Substitutions in a minibinder against a Streptomyces response regulator

The target is a response regulator transcription factor from Streptomyces, possibly a single domain of it.

Target sequence: RLLAAFAGRPEAVPERPRQPVEGITEREREVLTLVGRGRSNTEIAEELFITVATAKTHVSRLFTKLGARDRVQLVITAYEMGLVAPPR

Starting binder: HEAEARERRERFIAYLVELILFLRRLERELAKKGKNKKERKYLEDLMRYLYRILQEILRKEDD

The two are predicted to dock like this:
């Protein structure tokens, strides 16, 4: 089950991200980038000058739009989309 | 300070994700060749373990 989530499918070979899902707003993309960096909802709210409740709403919408079942999936998706680069 | 702790967590998360993605690539390559069920099972277990570590690190974001 985890392999299906990571690979996208049991037979999944393509490297491209699981999206695109039309309707990821620019704000949601900013939130996803910060999620990929491991920021908490509080930290996201601080960096984007929004309330924690608003940050939570954006994260919730990302779960739905990207088909992620938890925050780890969002983090991985952010890397797959190229929004976050590994440190070197 | 807080900035340093945040930076360390960010780096650790990045290393874990990078490792998970690397292991996924290896599992995919082994799947192409077939006959690698034990190696693939080991990779699955390792990825699951790393996934749980990452879940725990990120858990407090829900609070």
């Amino acid at each position: 089950r985890l392999l299906a989530a990571f690979a996208g499918r049991p037979e999944a070979v393509p490297e491209r991200p699981r999206q695109p899902v039309e309707g990821i707003t620019e704000r949601e993309r900013e939130v996803l980038t910060l999620v990929g960096r491991g920021r908490s909802n509080t930290e996201i709210a601080e960096e984007l000058f929004i309330t924690v409740a608003t940050a939570k709403t954006h994260v919730s919408r990302l779960f739905t739009k990207l088909g992620a079942r938890d925050r780890v999936q969002l983090v991985i998706t952010a890397y797959e989309m190229g929004l976050v680069a590994p440190p070197r | 300070h807080e900035a340093e702790a945040r930076e360390r967590r960010e780096r650790f998360i990045a290393y874990l994700v990078e490792l998970i993605l690397f292991l996924r690539r290896l599992e995919r390559e082994l799947a192409k060749k077939g006959k690698n069920k034990k190696e693939r099972k080991y990779l699955e277990d390792l990825m699951r373990y790393l996934y749980r570590i990452l879940q725990e690190i990120l858990r407090k974001e829900d609070d």

Every structure and binding effect described here was predicted by computation, not measured.

E27L and L58R, when placed in the starting design, shifted predicted binding very unfavorably. Binder Glu27 had made no lasting contact, whereas Leu58 had rested against target Arg71, Val72 and Val75. The variant could not be placed reliably on the target, plausibly because a long, positive arginine suited neither the valines nor Arg71. The starting design remained the current lead.

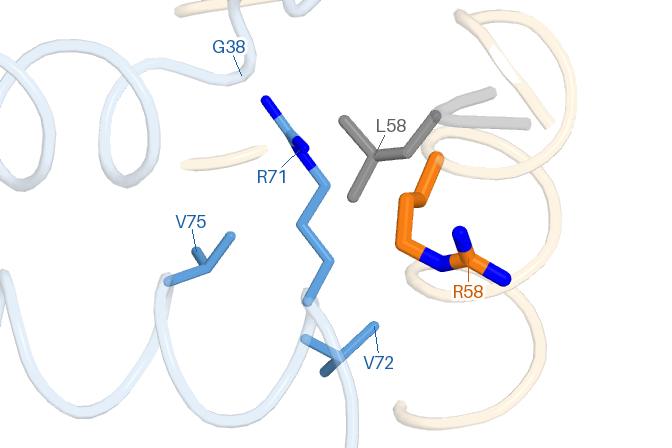
L58R near target Arg71, Val72 and Val75, with the old side chain gray, the new one orange and the target's residues blue. The close-ups each come from a single predicted structure, whose polar contacts are dashed; the text goes by what most predictions agree on, which may be fewer bonds.

R11K and I20L left the binder about as potent as the current lead in the model. Binder Lys11 lay against target Pro87 as arginine had, and Leu20 only grazed target Ile76, where isoleucine had made no regular contact. These conservative substitutions changed little and were not kept.

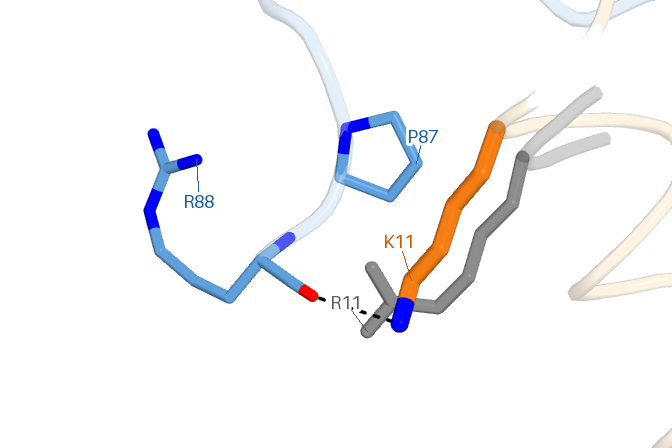
R11K beside target Pro87 and Arg88.

Against the current lead, I20F with R24N likely tied on computed binding. Binder Phe20 reached target Leu3, Phe6 and Ile76, and binder Arg48 also met Phe6, but Asn24 gave up the salt bridge from Arg24 to target Glu80. The gain and loss may have cancelled, or neither mattered much. The lead was unchanged.

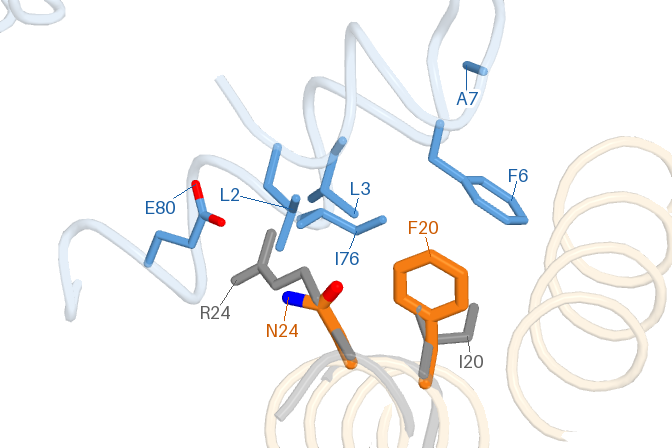
I20F and R24N with target Leu3, Phe6, Ile76 and Glu80.

Per the model, binding after R25D and E27D moved neither up nor down appreciably. Neither binder position engaged the target consistently before or after, which probably explains why even a charge reversal was tolerated. Neither substitution was adopted.

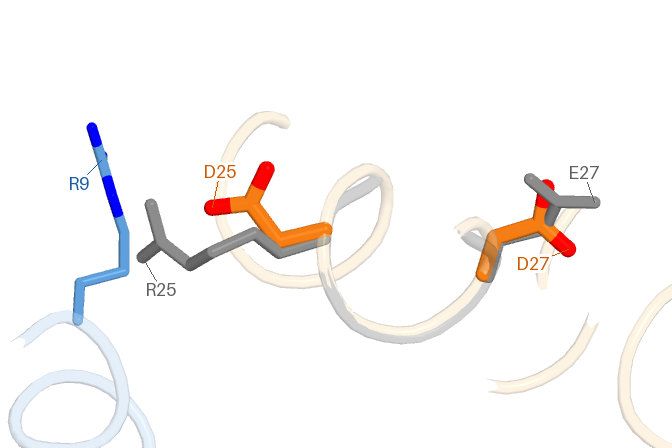
R25D and E27D with target Arg9, the old binder laid onto the new pose.

The I20L and L58S pair seemed to hurt predicted binding badly, and was dropped. Binder Leu20 again just brushed target Ile76. Ser58 still touched target Arg71 but lost Val72 and Val75. Since I20L had already appeared in a neutral variant, the likelier cause was the small, polar serine leaving that hydrophobic patch uncovered.

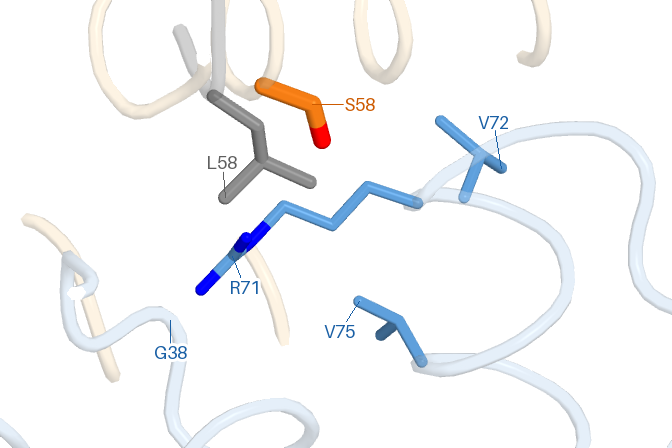
L58S with target Arg71, Val72 and Val75.

M47A and Q55S, introduced into the current lead, shifted modelled binding unfavorably and were discarded. Binder position 47 had no persistent contact as either residue. Gln55 had hydrogen-bonded to target Asp70 and leaned on Val72, while the shorter serine only skimmed Val72. That lost reach may explain the decline, although the salt bridge from binder Arg9 to target Glu43 also disappeared.

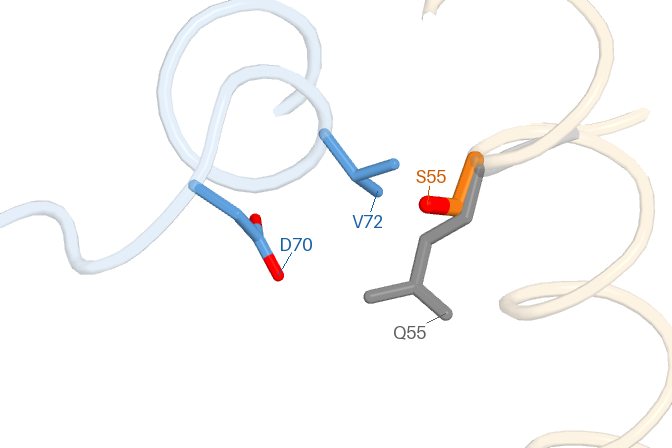
Q55S beside target Asp70 and Val72.

E18L and E61A rendered the binder more potent in the prediction, and this variant became the current lead. Binder Leu18 kept glutamate's contact with target Pro86, offering a greasier partner for the proline ring. Ala61 retained target Ser40, gave up Arg71 and formed a backbone-to-backbone hydrogen bond with Asn41, perhaps because a smaller side chain let the chains approach. Either substitution could have supplied the gain.

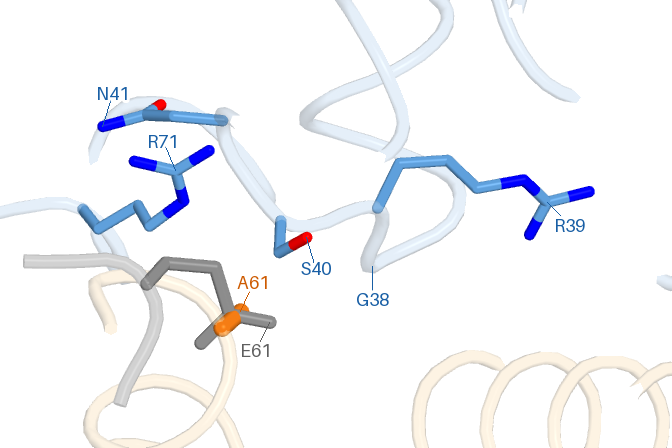
E61A with target Ser40, Asn41 and Arg71.

Against the current lead, L54F with L58I likely lost on predicted binding, so both leucines stayed. Binder Phe54 extended its reach from target Val72 to Val75 and Ile76, while Ile58 held Arg71 and Val72 but lost Val75. More contact at position 54 was not enough, suggesting that shape mattered on this patch as well as hydrophobicity.

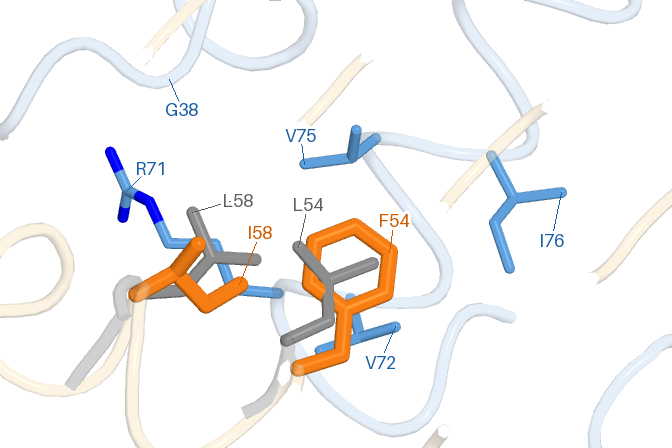
L54F and L58I with target Arg71, Val72, Val75 and Ile76.

Computed binding after R9K and I20V stayed roughly level, and the lead stood. Binder Lys9 preserved the hydrogen bond to the backbone of target Gly38. It lost arginine's salt bridge with Glu43, but also its closeness to the like-charged Arg39, a possibly even trade. Val20 lost a faint touch on target Ile76, and new contacts appeared elsewhere, including binder Glu10 with target Pro87.

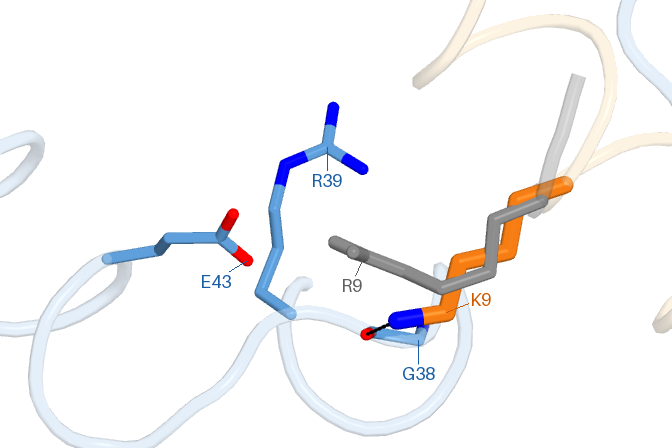
R9K near target Gly38, Arg39 and Glu43.

The R9Y and R48H pair seemed to do little to predicted binding and was not retained. Binder Tyr9 lay against target Gly38 and kept the hydrogen bond to its backbone, again without the Glu43 salt bridge. His48 touched target Leu2, where Arg48 had touched Phe6. Position 9 apparently did not need a positive charge.

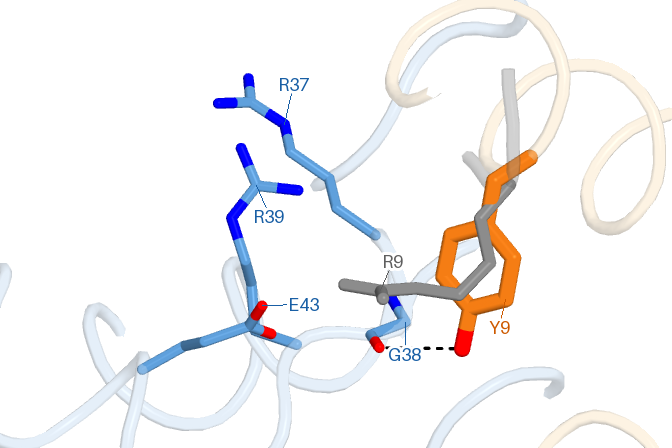
R9Y near target Gly38, Arg39 and Glu43.

R9E and A61Q, when placed in the current lead, shifted predicted binding unfavorably and were set aside. Unlike arginine, lysine or tyrosine, binder Glu9 had no hold on target Gly38, and its charge may have been repelled by Glu43. The bulkier Gln61 lost the backbone hydrogen bond with target Asn41 and only grazed that loop region. The binder also moved on the target, making the two effects hard to separate.

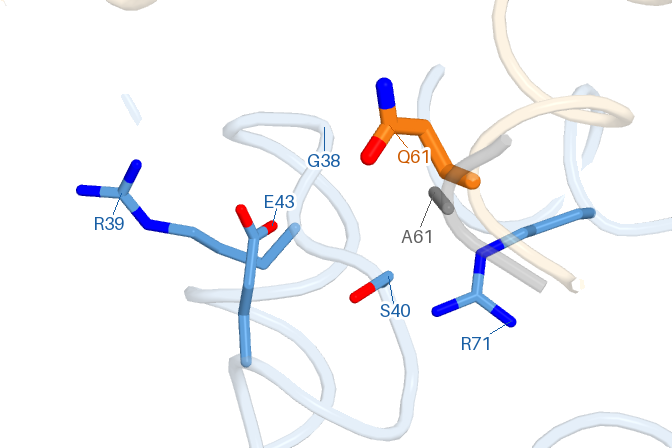
A61Q with target Gly38, Ser40 and Arg71.

R6E and A14K rendered the binder less potent in the model, leaving the lead in place. Binder Arg6 had touched target Arg39 and formed a salt bridge with Glu43, whereas Glu6 engaged neither. Lys14 kept alanine's contact with target Tyr79 but lost Pro87, as did binder Arg11, and the Arg9 salt bridge also broke. Charge mismatch at position 6 and crowding at position 14 were both plausible causes.

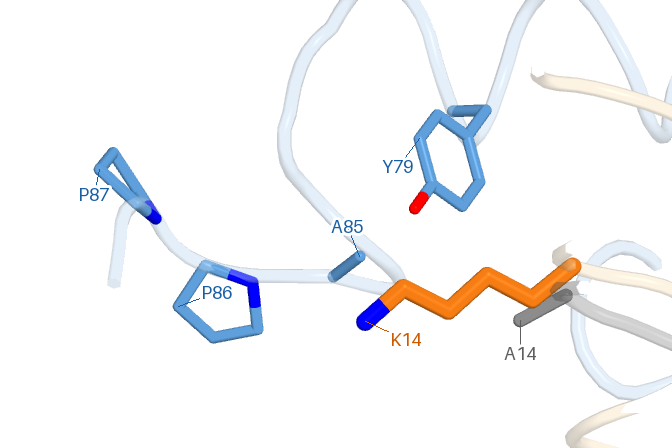
A14K with target Tyr79, Pro86 and Pro87.

Against the current lead, I13V with E44F likely won on modelled binding, and both were carried forward. Binder Val13 still brushed target Gly36, Gly38 and Val75, but no longer Arg37. Phe44 lightly touched target Phe6, where glutamate had met Leu2. These faint contacts hardly explained the gain. The binder may have settled differently, since its Glu10 reached target Pro87, Leu58 reached Gly38 and Asp62 hydrogen-bonded to the backbone of Asn41, although Ala61 left Ser40.

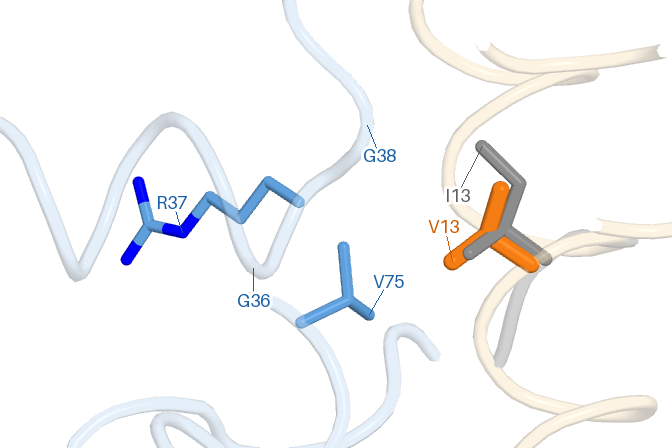
I13V with target Gly36, Arg37, Gly38 and Val75.

Per the model, binding after L21I and R24V moved downward, and neither was kept. Binder Leu21 had skimmed target Ile76, Tyr79 and Glu80, while isoleucine skimmed only Tyr79. Val24 traded the Glu80 salt bridge for a slight touch on target Leu2. That bridge had been lost without net cost in the I20F and R24N variant, so its loss alone was an uncertain explanation. Both new residues were also beta-branched, which helices tend to disfavor.

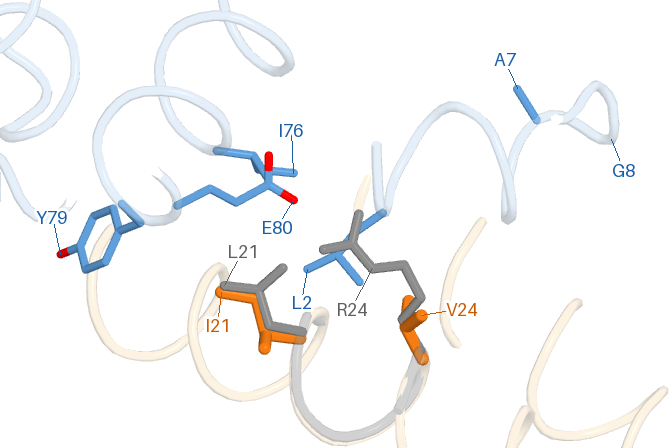
L21I and R24V with target Leu2, Ile76, Tyr79 and Glu80.

The Y51E and R52W pair seemed to hurt computed binding and was rejected. Binder Tyr51 had spanned target Asp70, Val72, Gln73 and Ile76, hydrogen-bonding to Asp70. Glu51 touched Val72 and hydrogen-bonded to Gln73, but lost Ile76 and Asp70, and binder Gln55 lost its bond to Asp70 too. Position 52 stayed out of contact, so the likelier cause was replacing an aromatic ring with a negative charge near an aspartate.

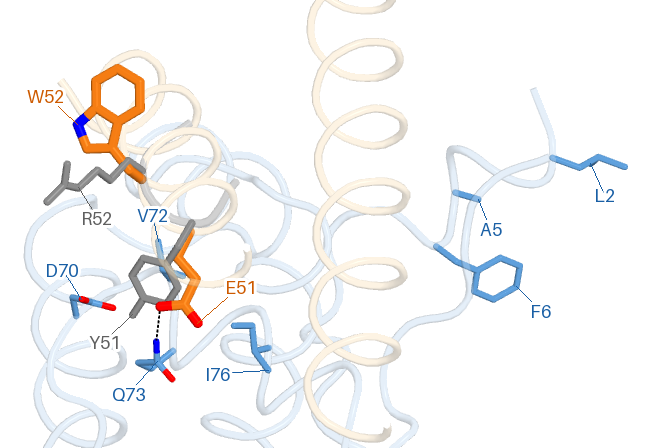
Y51E and R52W with target Asp70, Val72, Gln73 and Ile76.

V13R and L21M, when placed in the current lead, shifted predicted binding very unfavorably and were not adopted. Where valine had touched lightly, binder Arg13 pressed against target Gly38 and hydrogen-bonded to the backbone of Arg37. Met21 made firmer contact with target Tyr79 and Glu80. However, binder Arg6 lost its hold on target Glu43 and its salt bridges with Glu46 and Glu47. A large residue at position 13 may have pried that end of the helix away, though the methionine could have contributed.

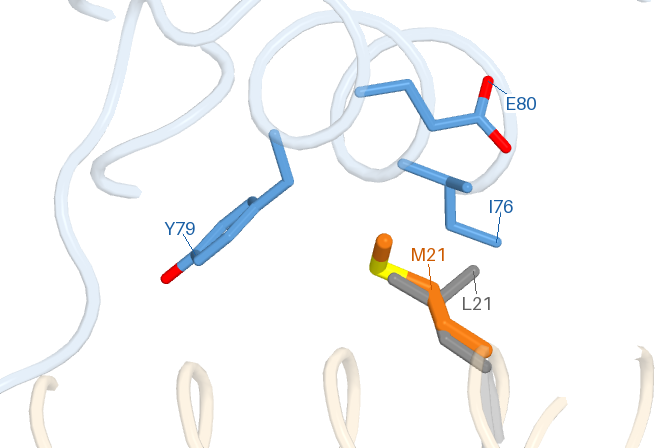
L21M with target Ile76, Tyr79 and Glu80, the old binder laid onto the new pose.

The best design overall carried I13V, E18L, E44F and E61A. Its predicted binding was far better than that of the starting design, and its interface was modelled with confidence.

Final binder: HEAEARERRERFVAYLVLLILFLRRLERELAKKGKNKKERKYLFDLMRYLYRILQEILRKADD

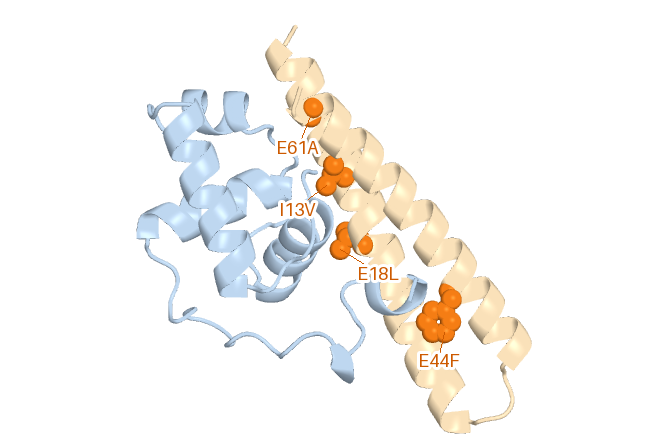
The whole final complex, with the target pale blue, the binder pale orange and the side chains that differ from the start as orange spheres.

For this target, the predictions favored a close hydrophobic fit over Val72, Val75 and Ile76, supplied by binder Leu54, Leu58, Tyr51 and Val17. Every variant that replaced Leu58 fared worse, especially those with a charged or small polar residue there. Binder Tyr51 and Gln55 added hydrogen bonds to target Asp70, apparently needing both length and a donor group. Binder Ala14 and Leu18 provided nonpolar cover for the target's Tyr79 and Pro86 region.

Around this core, the predictions favored complementary charges: binder Arg6 facing target Glu43, Glu46 and Glu47, binder Glu10 facing Arg37 and Arg39, binder Arg24 facing Glu80, and binder Asp62 facing Arg71. Position 9 accepted arginine, lysine or tyrosine, each bonding to the backbone of target Gly38, and position 20 was also permissive. Because substitutions came in pairs, individual preferences remain inferences, but the models argued against glutamate at binder positions 6, 9 and 51 and against large side chains at 13, 14 and 61.